The target was a rhodanese-related sulfurtransferase from Rhodobacterales, possibly a single domain of the full protein, and the binder was a 117-residue nanobody.

Target sequence: MLNFMMGRQATASRMSPQEAVTKSKNGEVIVVDVRDHNELMMTGKAEGAVHIPLSVLQMQVNPSSPDFHPALDTSKPIAVYCASGARSSMAAQVFQQHGFDEVHNIGGLGHWQMAGGNIERA

Starting nanobody sequence: QVQLVESGGGLVQAGGSLRLSCAASGIIFTDFVFAWYRQDPGKQRALVARIFRSGAAYYDDSVKGRFTISRDNAKNTVHLQMNSLKPEDTAVYYCNALDAYTYDKYWGQGTQVTVSS

This is the structural model for those sequences.
């Protein structure tokens, strides 16, 4: 696995926040906010983002569950953010455990905003 | 008023096929994610297949390769094509609908599938 030594194209690309903004507008990625409700009340969330707090994520991302969040789609890329990126790293693992094959951590809401993403008030 | 009406169940010999249909009314069909669930006596309902608004599908491992879920947005119907049926597929099959915007959940009344050896 010495991809950088060989110049190979085998390394998976990470989605940048700017790419997430563009793809979200086109319906090509599902942006997920995993912060707590209180954080959304203070800041709003990324425009069009699905809000699923990390504390309930296991229950709502399971496609076999009747409590499955219906804005999710296992065939689409997921871009997850939180305040700074730590919770979204944990969230990415939860998505992958439930059949989501392409999951990107795009950091925090601030990275979304700096990339030109709009904010939707709570 | 939202209604989900299942049809196409019945008795079939093992190895046979059935096609279940779910007619949806009282909804904006393209706003919904649909699924087929099955229920065995005394058990919780279990997912068989889910179809997303995109048309992509998710299957329980036990039916993968044998069953196909589909949606016809023009006719407001969801189907489950059930091939290579086994006696273990005997159950009541329910249509399920989830509104992607309101998160409301709806269930049909179910259709019986019986697979004899």
């Amino acid at each position: 696995m010495l991809n950088f030594m060989m110049g190979r194209q085998a390394t998976a690309s990470r989605m940048s926040p700017q790419e997430a903004v563009t793809k979200s507008k086109n319906g090509e990625v599902i942006v997920v906010d995993v912060r707590d409700h209180n954080e959304l009340m203070m800041t709003g969330k990324a425009e069009g983002a699905v809000h699923i707090p990390l504390s309930v994520l296991q229950m709502q991302v399971n496609p076999s569950s009747p409590d499955f969040h219906p804005a999710l789609d296992t065939s689409k890329p997921i871009a997850v953010y939180c305040a700074s990126g730590a919770r979204s790293s944990m969230a990415a693992q939860v998505f992958q455990q439930h059949g989501f094959d392409e999951v990107h951590n795009i950091g925090g809401l601030g990275h979304w905003q700096m990339a030109g993403g709009n904010i939707e008030r709570a | 008023q939202v209604q989900l009406v299942e049809s196409g169940g019945g008795l079939v010999q093992a190895g046979g096929s059935l096609r279940l249909s779910c007619a949806a009314s009282g909804i904006i069909f393209t706003d919904f994610v649909f699924a087929w669930y099955r229920q065995d006596p005394g058990k919780q309902r279990a997912l068989v297949a889910r179809i997303f608004r995109s048309g992509a599908a998710y299957y329980d491992d036990s039916v993968k390769g044998r069953f196909t879920i589909s949606r016809d947005n023009a006719k407001n119907t969801v189907h489950l094509q059930m091939n290579s049926l086994k006696p273990e597929d005997t159950a009541v099959y329910y249509c399920n609908a989830l509104d992607a915007y309101t998160y409301d959940k709806y269930w049909g009344q179910g259709t019986q599938v019986t697979v004899s050896s």

The site lay mainly on a target loop running from Pro63 to Ser75. Every structure and binding outcome described here was computed, and none was measured. Nanobody residues are numbered sequentially, without an antibody scheme, and all mutations were made in the nanobody.

Initially, Val33 of CDR1 and Leu98, Ala100 and Tyr103 of CDR3 surrounded the target's Pro70. In CDR2, Arg50 hydrogen-bonded to the backbone of target Pro63 and Ser65, Phe52 lay against Phe68 and Leu72 to Thr74, Ser54 hydrogen-bonded to Asp73, and Tyr58 rested on Pro63. Framework residues Tyr37 and Leu47 met target Ser64, while Lys105 of CDR3 formed a salt bridge with Asp67. Each candidate was made from, and compared with, the best design so far, called the incumbent.

The first candidate changed valine 33 to histidine, alanine 56 to proline and tyrosine 58 to histidine, and was predicted to weaken binding greatly. No reliable complex emerged. The polar histidines may have been poor partners for target Pro70 and Pro63, and proline could have strained CDR2 where it grazed Asp73 and Ser75.

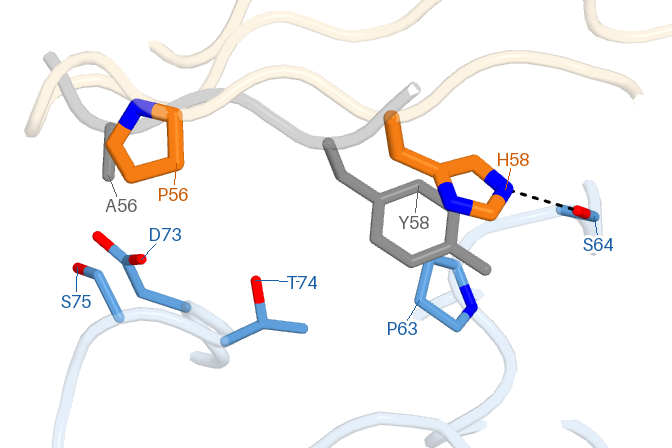
Tyrosine 58 to histidine and alanine 56 to proline near target Pro63, Asp73 and Ser75, with old side chains gray, new ones orange and target residues blue. In every panel, a dashed line is a polar contact in that particular model; a bond that most other predictions lack is treated as absent in the text.

Mutating valine 33 to isoleucine, serine 54 to phenylalanine and tyrosine 58 to glutamate also had a strongly negative predicted effect. The nanobody could not be placed with confidence. Phenylalanine lacked the hydroxyl that serine offered target Asp73, and glutamate substituted a charge for the ring against Pro63, so either might have contributed.

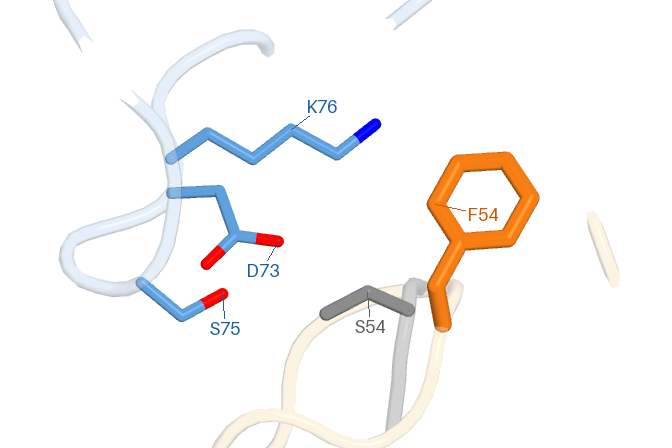
Serine 54 to phenylalanine, overlaid on the earlier pose near target Asp73, Ser75 and Lys76.

The combination of tyrosine 58 to phenylalanine, leucine 98 to asparagine and tyrosine 103 to phenylalanine was expected to help, and became the incumbent. The rings kept their partners, Phe58 on target Pro63 and Phe103 on His69 and Pro70, while Asn98 met Pro70 as leucine had. These unchanged contacts did not explain the gain.

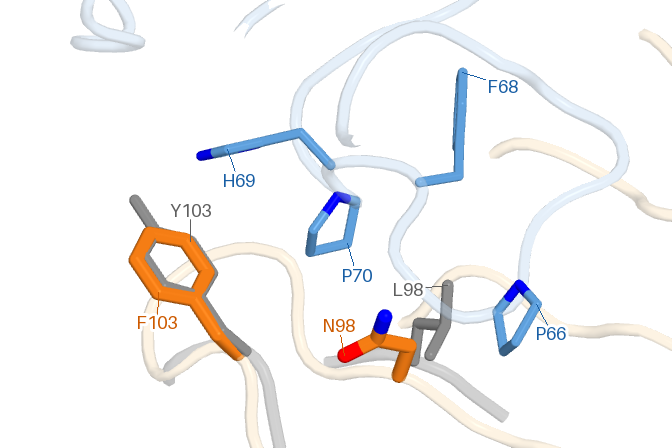
Tyrosine 103 to phenylalanine and leucine 98 to asparagine beside target His69 and Pro70.

Changing arginine 50 to valine, phenylalanine 52 to isoleucine and phenylalanine 103 to methionine was expected to hurt badly. The binding geometry became uncertain. Valine could not reproduce arginine's hydrogen bonds to the target backbone, and the rings against target Phe68 and His69 were removed at the same time.

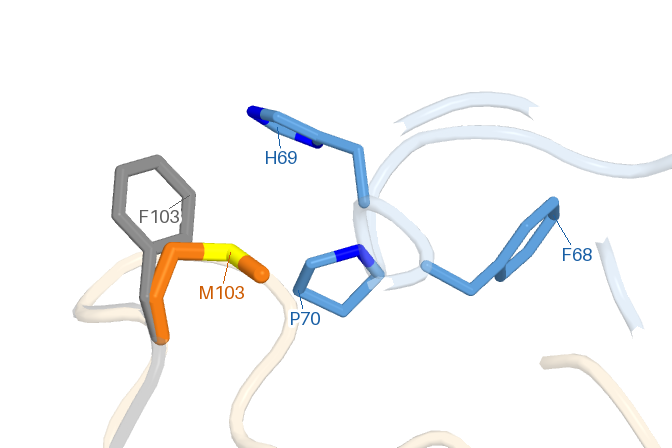
Phenylalanine 103 to methionine, superposed on the earlier pose beside target Phe68, His69 and Pro70.

For arginine 50 to tyrosine, serine 54 to tyrosine and phenylalanine 58 to proline, the predicted effect was sharply negative. No dependable pose was found. This candidate altered the CDR2 partners of target Pro63, Ser65 and Asp73 together, and tyrosine was probably a poor substitute for arginine's flexible hydrogen-bond donor.

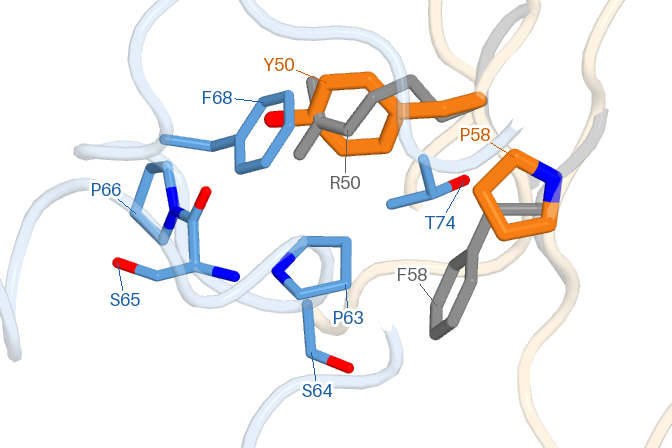
Arginine 50 to tyrosine and phenylalanine 58 to proline, placed on the earlier pose near target Pro63, Ser65 and Phe68.

A candidate carrying phenylalanine 52 to glycine, alanine 100 to isoleucine and phenylalanine 103 to methionine was predicted to weaken binding substantially. Ile100 pressed on target Pro70 and Ala71, which alanine had only brushed, and Met103 retained His69 and Pro70. Gly52, however, made no stable contact, suggesting that the lost packing on Phe68, Asp73 and Thr74 outweighed anything gained in CDR3.

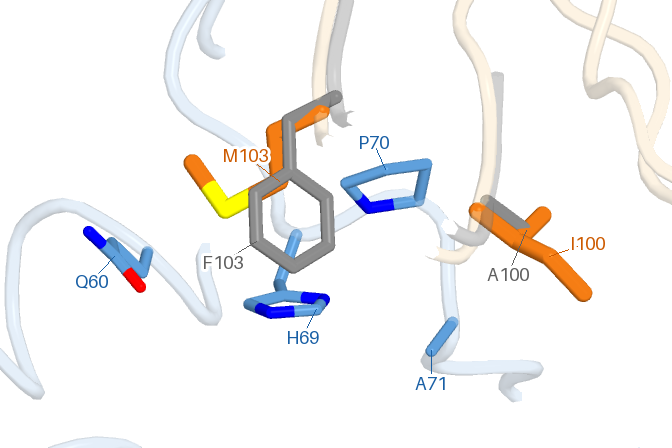
Phenylalanine 103 to methionine and alanine 100 to isoleucine beside target His69, Pro70 and Ala71.

Next came phenylalanine 52 to tyrosine, alanine 100 to leucine and phenylalanine 103 to proline, which together were expected to hurt considerably. The complex was too uncertain for contacts to be assigned. Proline may have distorted CDR3 while withdrawing the ring from target His69 and Pro70, so the new hydroxyl at position 52 could not be judged separately.

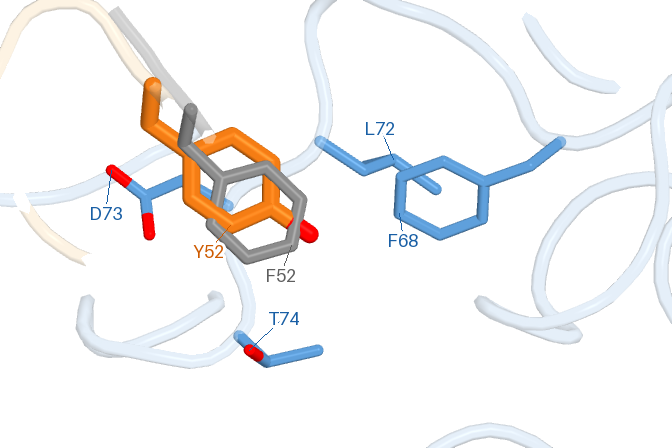
Phenylalanine 52 to tyrosine near target Phe68, Leu72, Asp73 and Thr74.

Arginine 50 to tryptophan, phenylalanine 52 to histidine and asparagine 98 to valine had a large negative predicted effect. No convincing arrangement of the proteins remained. Rigid tryptophan was unlikely to bridge the backbone of target Pro63 and Ser65, and histidine offered Phe68 a more polar neighbour.

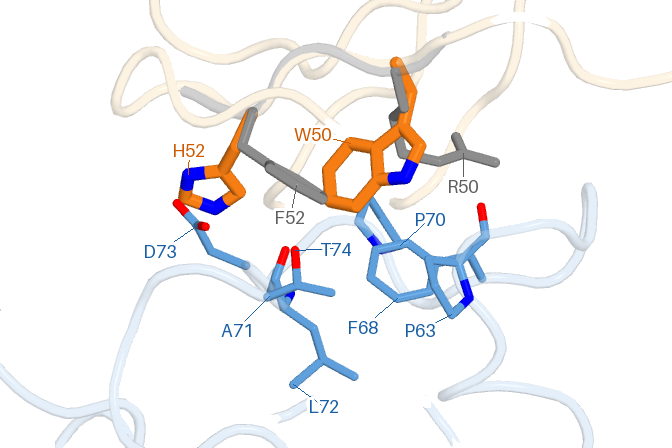
Arginine 50 to tryptophan and phenylalanine 52 to histidine, overlaid on the earlier pose near target Pro63, Phe68 and Asp73.

With valine 33 to leucine, phenylalanine 52 to threonine and asparagine 98 to histidine, binding was predicted to weaken markedly. The nanobody's position was unresolved. Threonine may have been too short to cover target Phe68, although the two mutations beside Pro70 could also have been responsible.

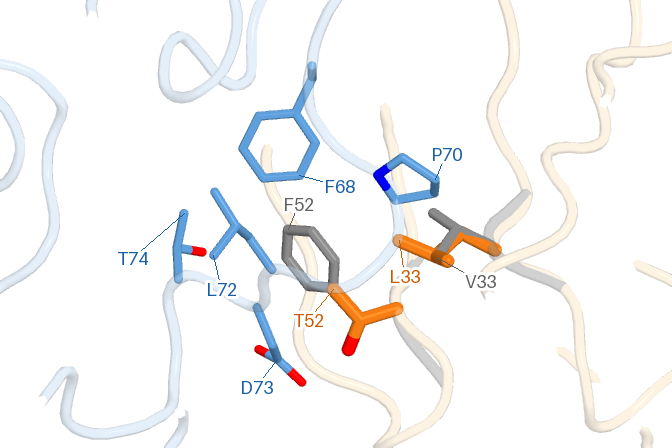
Phenylalanine 52 to threonine and valine 33 to leucine, superposed on the earlier pose near target Phe68, Pro70 and Thr74.

Valine 33 to methionine, alanine 56 to valine and phenylalanine 103 to tyrosine were together predicted to strengthen binding, and were carried forward. Met33 reached target Phe68 as well as Pro70, plausibly because its longer, flexible chain could span both rings. Val56 only skimmed Thr74 and Ser75, and Tyr103 stayed on His69 and Pro70. The nanobody's Ser54 also gained a backbone hydrogen bond to Asp73. No single mutation could be credited.

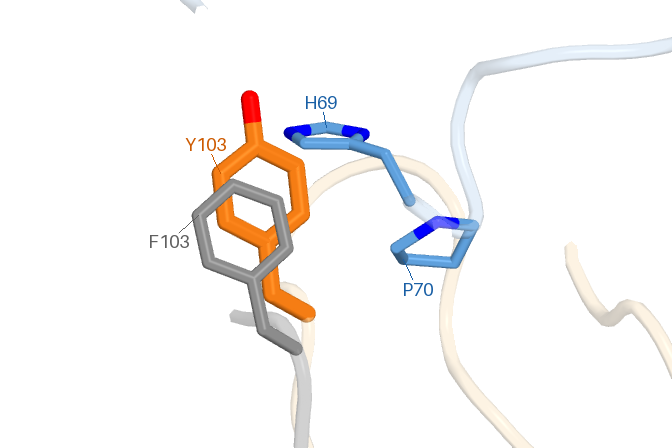
Phenylalanine 103 to tyrosine beside target His69 and Pro70.

The predicted effect of phenylalanine 58 to tyrosine, aspartate 99 to valine and tyrosine 103 to glutamine was strongly negative. No trustworthy pose was obtained. Tyrosine had occupied position 58 in the starting complex, so the likelier causes lay in CDR3, where glutamine removed the ring against target His69 and Pro70. Asp99 had scarcely met Pro70 but might have supported its own loop.

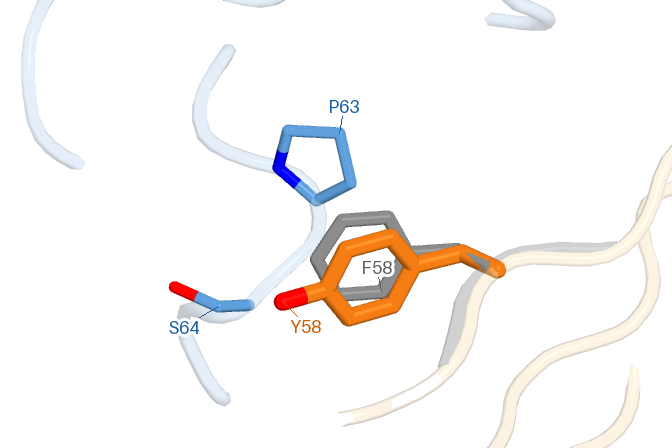
Phenylalanine 58 to tyrosine, placed on the earlier pose near target Pro63 and Ser64.

Combining methionine 33 to valine, phenylalanine 52 to leucine and asparagine 98 to glutamate was expected to hurt severely. The interface could not be modelled reliably. Both side chains altered against target Phe68 became smaller, and glutamate introduced a charge beside the nonpolar Pro70.

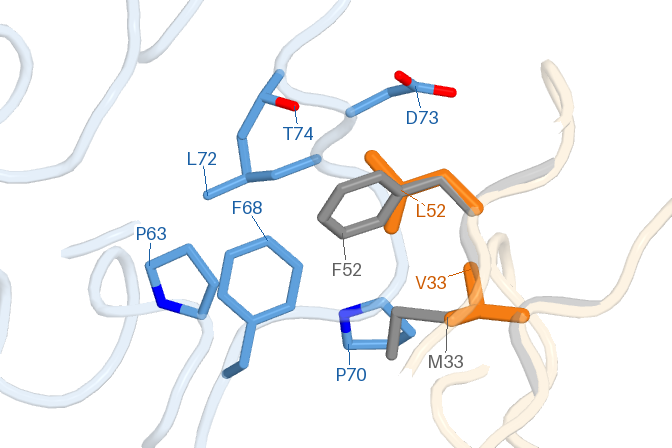
Phenylalanine 52 to leucine and methionine 33 to valine, overlaid on the earlier pose near target Phe68, Pro70 and Thr74.

For phenylalanine 52 to leucine, valine 56 to alanine and phenylalanine 58 to tyrosine, the predicted effect was positive, making this the incumbent. Leu52 preserved the packing on target Phe68, Asp73 and Thr74, while Ala56 remained peripheral. Tyr58 gave up contact with Ser64 but kept Pro63 and hydrogen-bonded to Thr74, which phenylalanine's ring could not do.

Elsewhere in the nanobody, Leu47 gained contact with target Ser65 and the Arg53 backbone bonded to Asp73, whereas hydrogen bonds from Ser54 to Ser75 and from Lys105 to the Pro66 backbone disappeared. Leu52 and Tyr58 had each appeared in a rejected candidate, so those losses probably depended on the accompanying mutations.

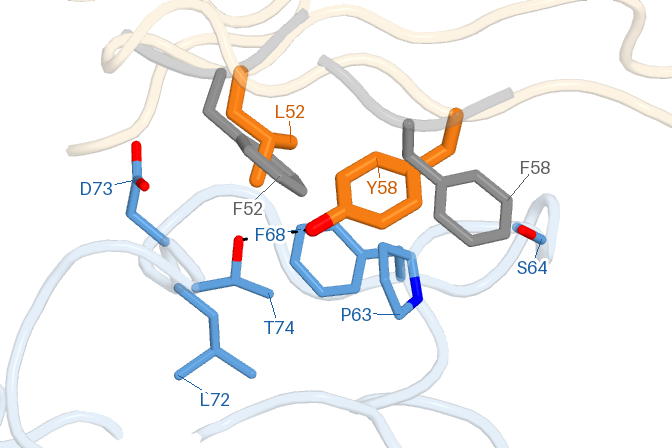
Phenylalanine 52 to leucine and phenylalanine 58 to tyrosine near target Pro63, Phe68 and Thr74.

Aspartate 99 to glutamate, alanine 100 to lysine and tyrosine 103 to isoleucine were jointly predicted to weaken binding by a wide margin. Glu99 and Lys100 stayed at the fringe near target Pro70, like their predecessors. Ile103 lost steady contact with His69 and Pro70, and the nanobody's Leu47 left Ser65. The branched isoleucine apparently could not match the ring's reach.

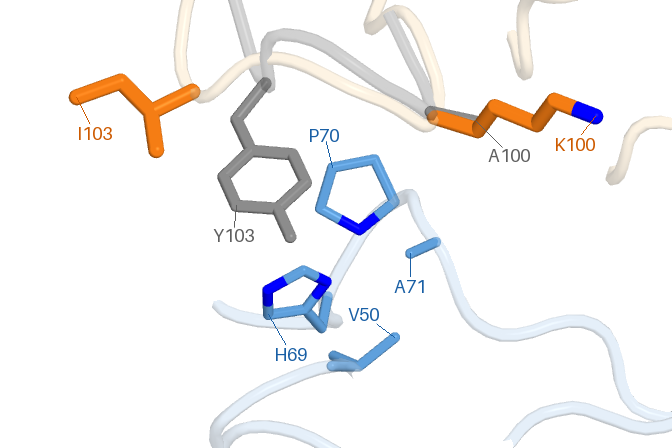
Tyrosine 103 to isoleucine and alanine 100 to lysine near target His69, Pro70 and Ala71.

A candidate with methionine 33 to tryptophan, arginine 50 to valine and asparagine 98 to threonine was expected to hurt greatly. It yielded no credible complex. Valine again removed arginine's means of bonding to the target backbone, and tryptophan may have crowded Phe68 and Pro70.

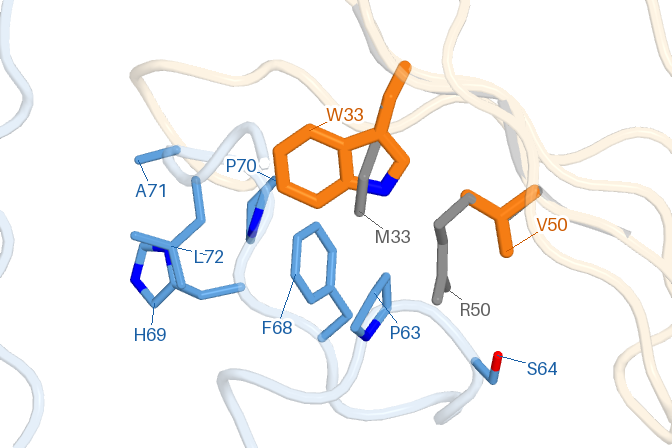
Arginine 50 to valine and methionine 33 to tryptophan, superposed on the earlier pose near target Pro63, Phe68 and Pro70.

Arginine 50 to lysine, leucine 52 to methionine and arginine 53 to lysine had a heavily negative predicted effect. Although the substitutions were conservative, the pose became uncertain. Arg53 had bound target Asp73 through its backbone, which lysine shared. Charge alone may therefore have been insufficient at position 50, where arginine's broad guanidinium could serve both Pro63 and Ser65, though Met52 was not excluded as a cause.

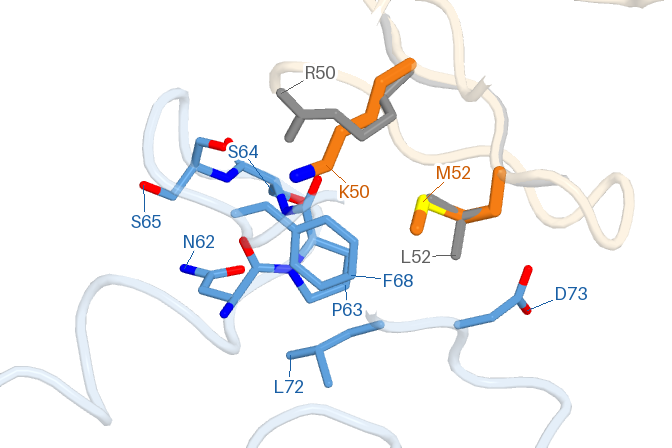
Arginine 50 to lysine and leucine 52 to methionine, placed on the earlier pose near target Pro63, Ser65 and Phe68.

The best design overall was the thirteenth candidate, which had a confidently modelled interface and was predicted to bind far better than the starting nanobody. After reversions at positions 56, 58 and 103, its net mutations were valine 33 to methionine, phenylalanine 52 to leucine and leucine 98 to asparagine.

Final nanobody sequence: QVQLVESGGGLVQAGGSLRLSCAASGIIFTDFMFAWYRQDPGKQRALVARILRSGAAYYDDSVKGRFTISRDNAKNTVHLQMNSLKPEDTAVYYCNANDAYTYDKYWGQGTQVTVSS

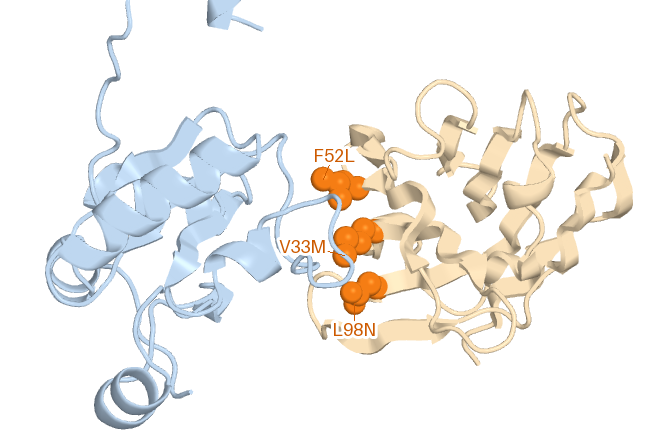
The final complex, with the target pale blue, the nanobody pale orange and side chains differing from the start as orange spheres.

Because mutations always came in groups, the preferences of this target were inferred. The predictions favored a binder that covered the loop's exposed rings while hydrogen-bonding to its backbone and polar side chains. On the nanobody, this meant arginine at position 50 for target Pro63 and Ser65, leucine or phenylalanine at 52 for Phe68, and serine at 54 for Asp73. Methionine at 33 spanned Phe68 and Pro70, with asparagine at 98 alongside Pro70. Tyrosine or phenylalanine suited position 103 against His69 and Pro70, and position 58 against Pro63, where tyrosine could also bond to Thr74.

The predictions disfavored every candidate that replaced Arg50 or Ser54, put a small or polar residue at 52, abandoned tyrosine and phenylalanine at 58 or 103, or introduced proline. Enlarging the peripheral residue at 100 never compensated for disturbing these central contacts.